# Designing a minibinder for a HEPN domain protein

Our target was a HEPN domain-containing protein from Saganbacteria, or possibly one domain of it. The site spanned several helices and loops, mixing hydrophobic patches with charged side chains.

Target sequence: MKSEKSLIQEEWLGYAKDDLESAELLLKKSDNYHISVYHSHQAIEKIFKWFLLKNNREFPFIHDLKELFKLVEKNKNLNDPLEELSFLQDLYPQLRYPTGDKISKEEAEKSLQIAKKIFKLIADPE

We began with this 65-residue, two-helix minibinder: MSKYLAYFYQELIEDIEFLEEDVDVIKRKIRSGSSVSIEDLDRAMLFATVVKQDLNMIKILLENQ

Each trial mutated the binder that was the current lead. Every structure was computed rather than measured, as was every verdict on whether binding rose, fell or held steady.

## Trial 1

First came Phe18Met, Ile38Leu and Asp54Tyr. Phe18 rested against target Arg96, Ile38 grazed target Asn32, and Asp54 had no consistent partner.

The modelled interface improved, making this the current lead. Met18 added target Tyr97, and Tyr54 met target Trp12. Covering those rings may have helped, though no mutation was tested alone.

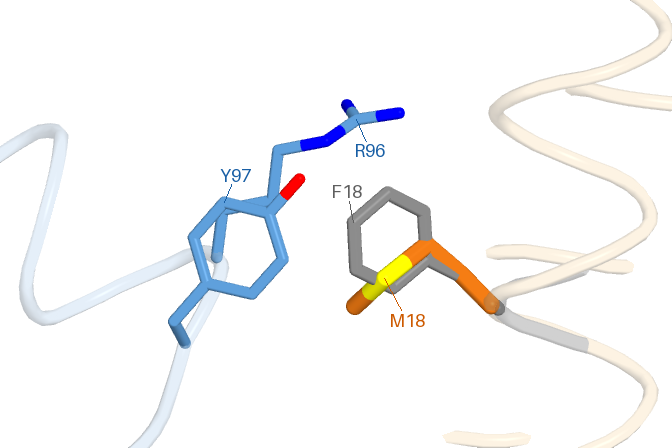
Phe18Met beside target Arg96 and Tyr97, with the old side chain gray, the new orange and target residues blue. In every panel, a dashed line is a polar contact in that particular model; a bond that most other predictions lack is treated as absent in the text.

## Trial 2

Next were Glu11Asp and Gln53Glu. Glu11 brushed target His63, while Gln53 lay against target Tyr15.

Expected affinity hardly moved, so the lead stayed. Glu53 formed a salt bridge with target Lys46 but sat near target Asp18 and Asp19, so attraction and repulsion may have cancelled.

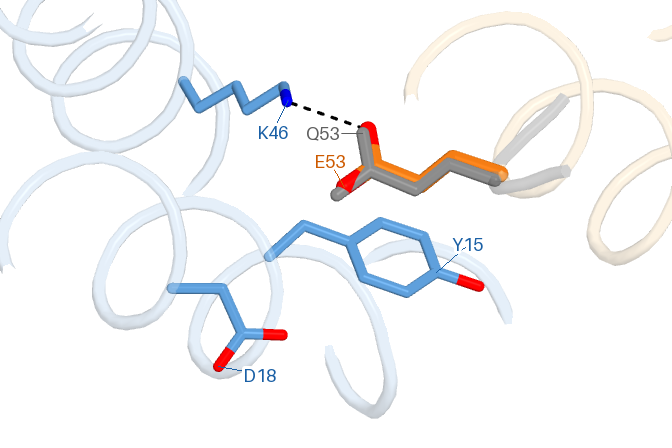
Gln53Glu with target Tyr15, Asp18 and Lys46.

## Trial 3

Here we had Lys3Tyr, Leu38Phe and Ile60Val. Lys3 touched target Glu58 and Phe61, Leu38 skimmed target Asn32, and Ile60 contacted target Leu7 and Glu11.

The variant matched the lead in silico and was set aside. Tyr3 traded the salt bridge with target Glu58 for a hydrogen bond to target Phe59's backbone, perhaps an even exchange. The shorter Val60 still reached target Leu7.

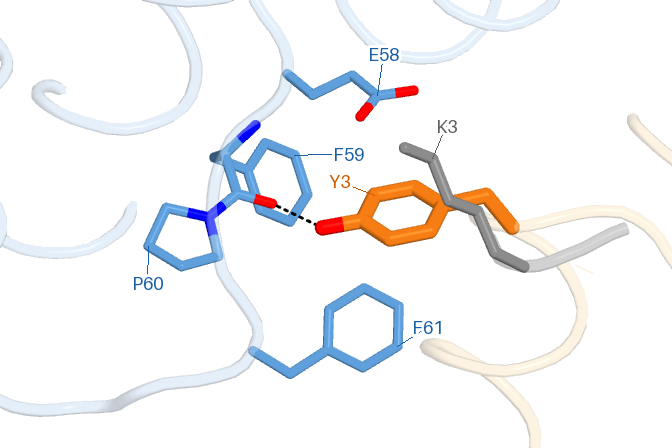
Lys3Tyr with target Glu58, Phe59 and Phe61.

## Trial 4

Now consider Tyr4Arg, Arg43Pro and Phe47Leu. Tyr4 nestled among target Lys5, Ile8, Phe59 and Phe61. Arg43 met target Ile35 and Pro98, and Phe47 met target Tyr38.

This set was predicted to destabilize the complex severely and was dropped. The binder could not be placed reliably, leaving no contacts to interpret. Proline lacks a backbone hydrogen-bond donor and may have disrupted the second helix.

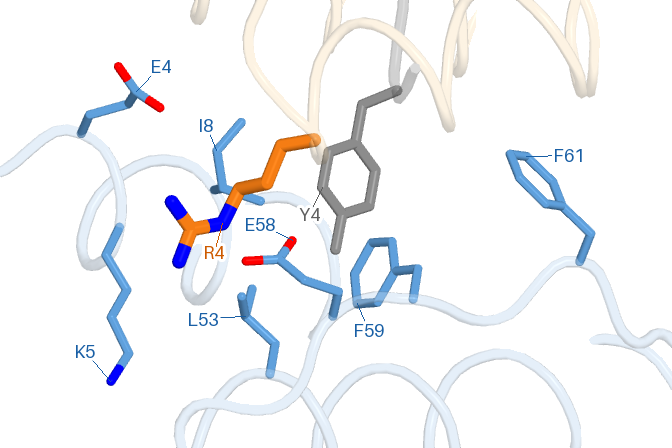
Tyr4Arg with target Lys5, Ile8, Phe59 and Phe61.

## Trial 5

Ser2Gly, Glu11Thr and Asp42Asn followed. Ser2 hydrogen-bonded to target Glu4, Glu11 grazed target His63, and Asp42 touched target Leu26 and Asn32.

Predicted stability was about the same, and the lead remained. Asn42 preserved a hydrogen bond to target Asn32, suggesting that the charge was dispensable. Gly2 lost serine's hydrogen bond at no evident net cost.

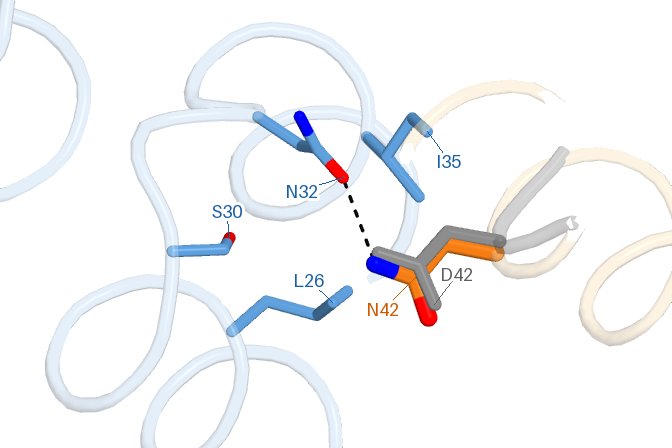
Asp42Asn with target Leu26 and Asn32.

## Trial 6

Tyr4Phe and Glu11Gln altered the ring between target Ile8 and Phe59 and the acid near target His63.

The modelled interface was neither better nor worse, and neither mutation was kept. Phe4 retained tyrosine's neighbours and added target Glu4 and Leu53, so the hydroxyl probably contributed little.

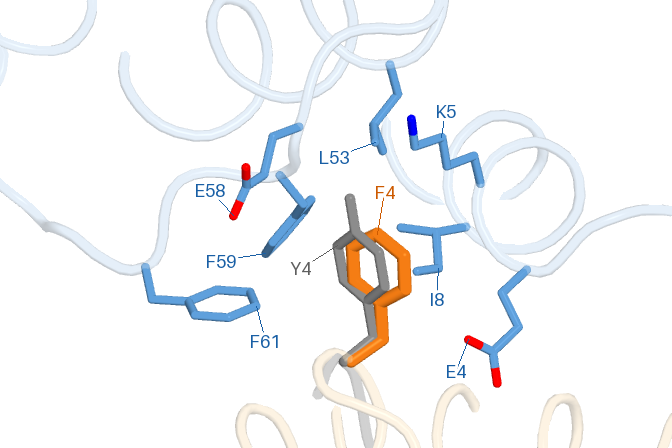
Tyr4Phe with target Ile8, Leu53, Phe59 and Phe61.

## Trial 7

Ile60Trp came alone, enlarging a side chain that leaned on target Leu7 and Glu11.

It underperformed in silico and was discarded. Trp60 made only glancing contact with both, and binder Met57 and Leu61 lost target Leu7. The bulky ring apparently fitted poorly and disturbed its neighbours.

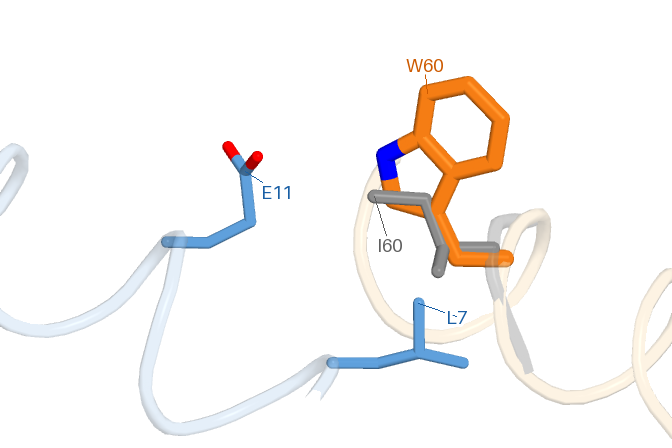
Ile60Trp with target Leu7 and Glu11.

## Trial 8

Then came Glu14Ala, Met57Arg and Ile60Glu. Glu14 skimmed target Arg96. Met57 covered target Leu7, Ile8, Glu11 and Trp12, sharing part of that patch with Ile60.

These mutations were expected to reduce affinity sharply and went no further. No dependable bound arrangement emerged. Plausibly, the two new charges would have had to shed water against a largely nonpolar surface.

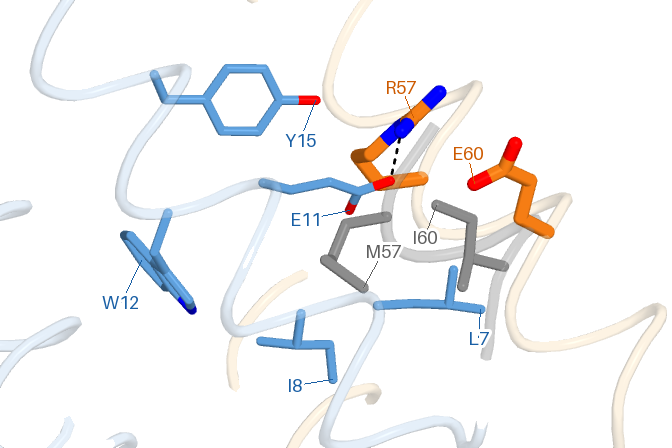
Met57Arg and Ile60Glu with target Leu7, Ile8, Glu11 and Trp12.

## Trial 9

What about Tyr4Met, Glu14Lys and Arg43Met? Tyr4 sat among target Lys5, Ile8, Phe59 and Phe61, Glu14 near target Arg96, and Arg43 against target Ile35 and Pro98.

The modelled interface deteriorated, so the lead stood. Met4 kept only target Ile8 and Phe59, and Met43 only target Ile35. Thinner packing at either position could have been responsible.

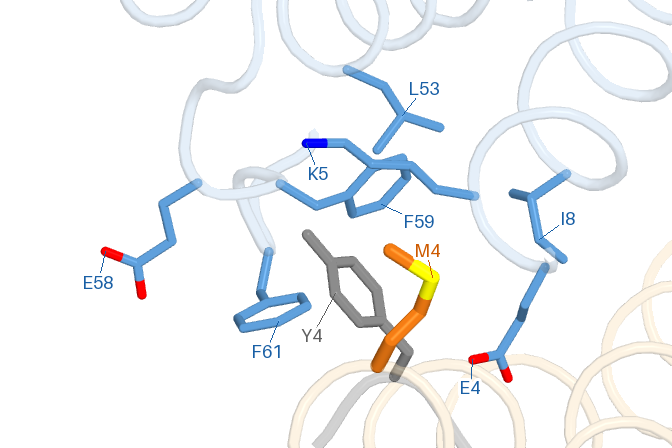
Tyr4Met with target Lys5, Ile8, Phe59 and Phe61.

## Trial 10

Tyr4Arg returned, now with Tyr7Val. Both tyrosines touched target Phe59 and Phe61, and Tyr7 hydrogen-bonded to target Lys49.

Expected affinity was essentially unchanged, and the pair was not adopted. Arg4 formed salt bridges with target Glu4 and Glu58, perhaps offsetting lost packing, while Val7 kept both phenylalanines. That shifted suspicion in trial 4 toward Arg43Pro or Phe47Leu.

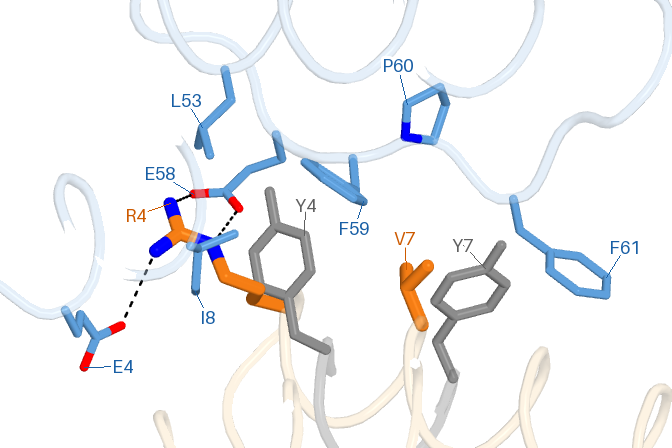
Tyr4Arg and Tyr7Val with target Glu4, Glu58, Phe59 and Phe61.

## Trial 11

This trial combined Arg43Lys, Ile60Val and Leu61Lys. Arg43 contacted target Ile35 and Pro98, Ile60 target Leu7 and Glu11, and Leu61 target Glu4 and Leu7.

In silico, the variant underperformed badly and was dropped. Lys43 lost target Pro98, and Lys61 lost target Leu7 while gaining a salt bridge to target Glu4. Since Val60 had been tolerated in trial 3, the lysines were the likelier cause.

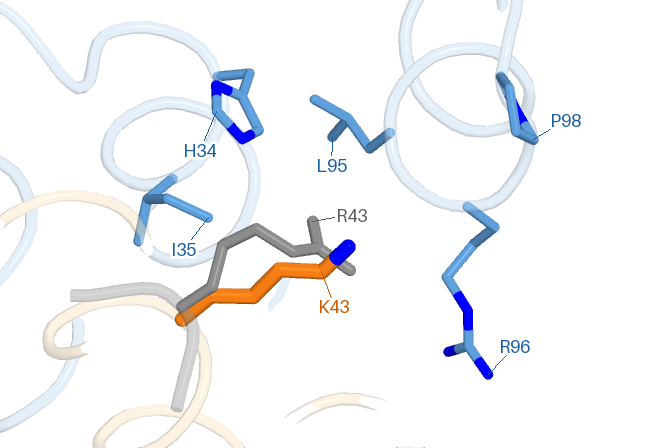
Arg43Lys with target Ile35, Arg96 and Pro98.

## Trial 12

Met57Leu placed a branched side chain where methionine had covered target Leu7, Ile8, Glu11 and Trp12.

The modelled interface held level, leaving the lead in place. Leu57 touched target Glu11 and Tyr15, so one hydrophobic footprint seemed to substitute for another.

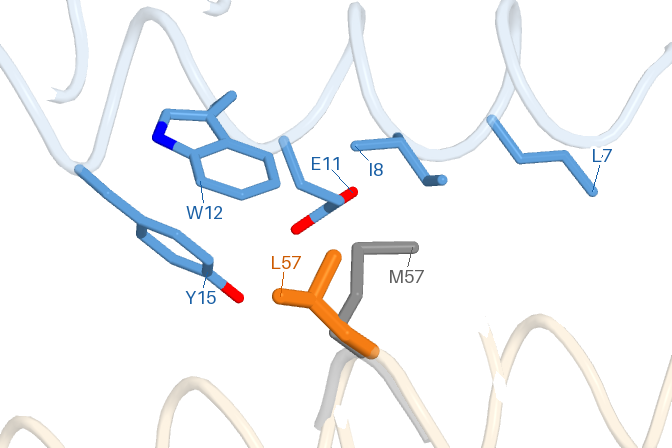
Met57Leu with target Glu11, Trp12 and Tyr15.

## Trial 13

Next, Leu46Phe accompanied Met57Ile. Leu46 lay against target Ile35, Tyr38 and His39, and Met57 occupied the patch we just saw.

The pair was predicted to stabilize the complex, and this became the current lead. Phe46 extended to target Gln42, while Ile57 held target Ile8, Glu11 and Trp12. The larger ring may have filled its space better, although the two contributions could not be separated.

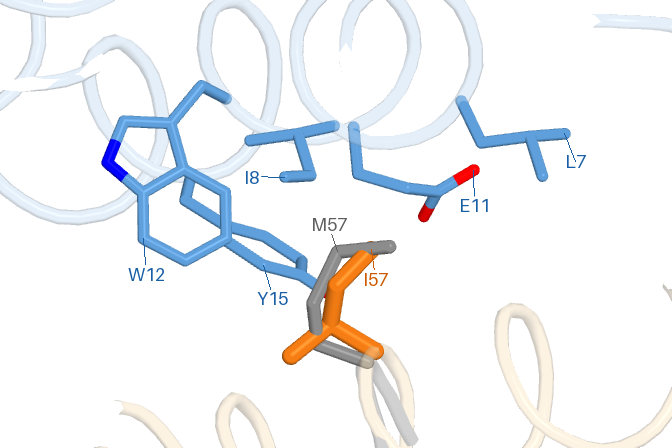
Met57Ile with target Ile8, Glu11 and Trp12.

## Trial 14

Val50Met lengthened a second-helix side chain that had made no lasting contact with the target.

It was expected to enhance affinity and joined the current lead. Met50 reached target Gln42, probably spanning a gap that valine was too short to fill.

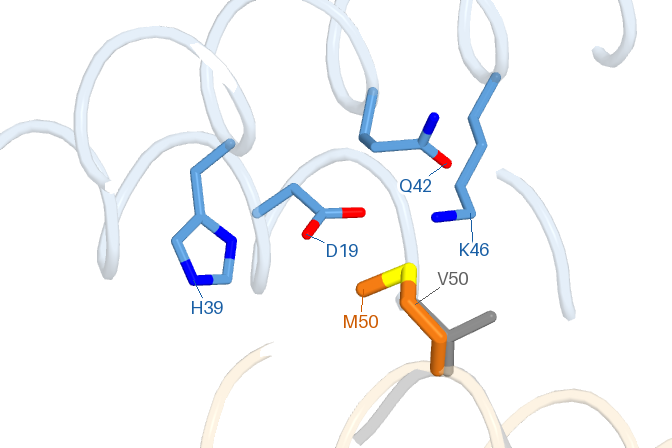
Val50Met with target His39, Gln42 and Lys46.

## Trial 15

Asp42Tyr and Met50Asp came together. Asp42 rested on target Leu26 and Asn32, and Met50 on target Gln42.

The modelled interface deteriorated greatly, and both were rejected. Tyr42 kept the same partners, while Asp50 exchanged its packing for a salt bridge to target Lys46. That bridge may not have repaid the cost of burying a charge, though tyrosine's bulk could also have hurt.

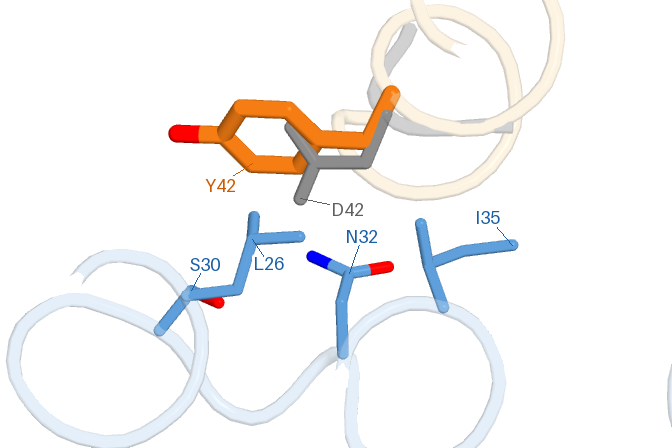
Asp42Tyr with target Leu26 and Asn32.

## Trial 16

Gln65Leu changed the binder's C-terminal residue, which lightly brushed target Met1.

Predicted affinity stayed much the same, and the mutation was left behind. Leu65 found no regular partner, presumably because it lay beyond the interface.

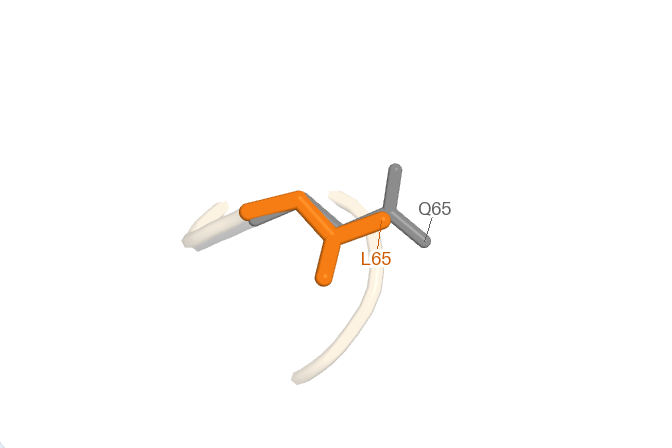
Gln65Leu, with no target residue near enough to draw.

## Trial 17

Take Phe46Ile, Leu61Val and Asn64Thr. Phe46 touched target Ile35, Tyr38, His39 and Gln42. Leu61 met target Glu4 and, like Asn64, target Leu7.

The combination was predicted to destabilize the complex strongly and was discarded. Ile46 lost target Gln42 and Val61 lost target Leu7, which Thr64 retained. Shorter reach may explain this, and three new beta-branched residues could also have weakened the helix.

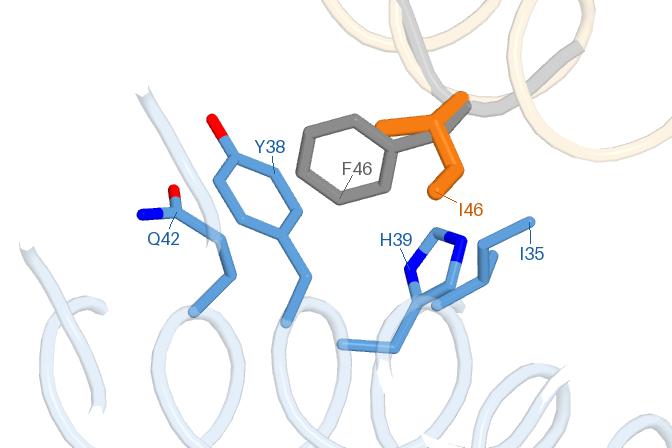
Phe46Ile with target Ile35, Tyr38, His39 and Gln42.

## What this target wants from a binder

The best design came from trial 14 and far outperformed the start in silico. It carried Phe18Met, Ile38Leu, Leu46Phe, Val50Met, Asp54Tyr and Met57Ile.

Final sequence: MSKYLAYFYQELIEDIEMLEEDVDVIKRKIRSGSSVSLEDLDRAMFFATMVKQYLNIIKILLENQ

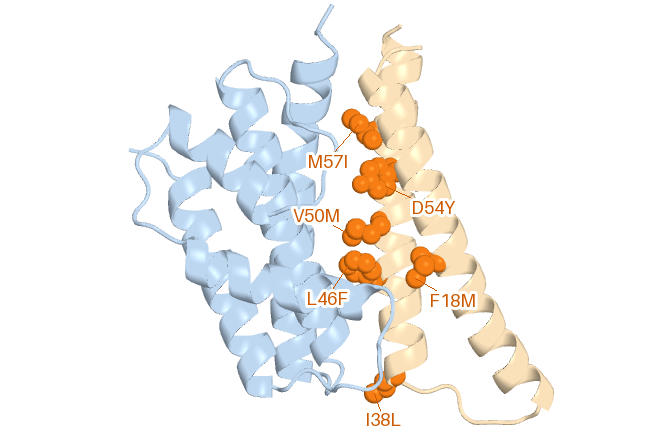
The final complex, with the target pale blue, the binder pale orange and the changed side chains as orange spheres.

So what should we take home? The predictions favored a well-fitted hydrophobic face on the binder's second helix. That meant phenylalanine at 46 against target Tyr38 and His39, and methionine at 50 reaching target Gln42, the only gain traced to a single mutation. At binder positions 57, 60 and 61, they favored medium-sized aliphatic side chains over the patch around target Leu7 and Ile8.

Binder Arg43, which hydrogen-bonded to the backbone of target Leu95 and Arg96, seemed worth keeping, though it was never mutated alone. Binder Met18 and Tyr54 were favored as part of a group. Positions 3, 4 and 7, facing the loop around target Phe59, were more forgiving, apparently when new contacts replaced old ones.

The predictions argued against tryptophan at 60 and, less directly, against proline in the second helix, charges at 50, 57, 60 or 61, and smaller side chains at 46 and 61. On that face, a new salt bridge did not appear to make up for lost packing.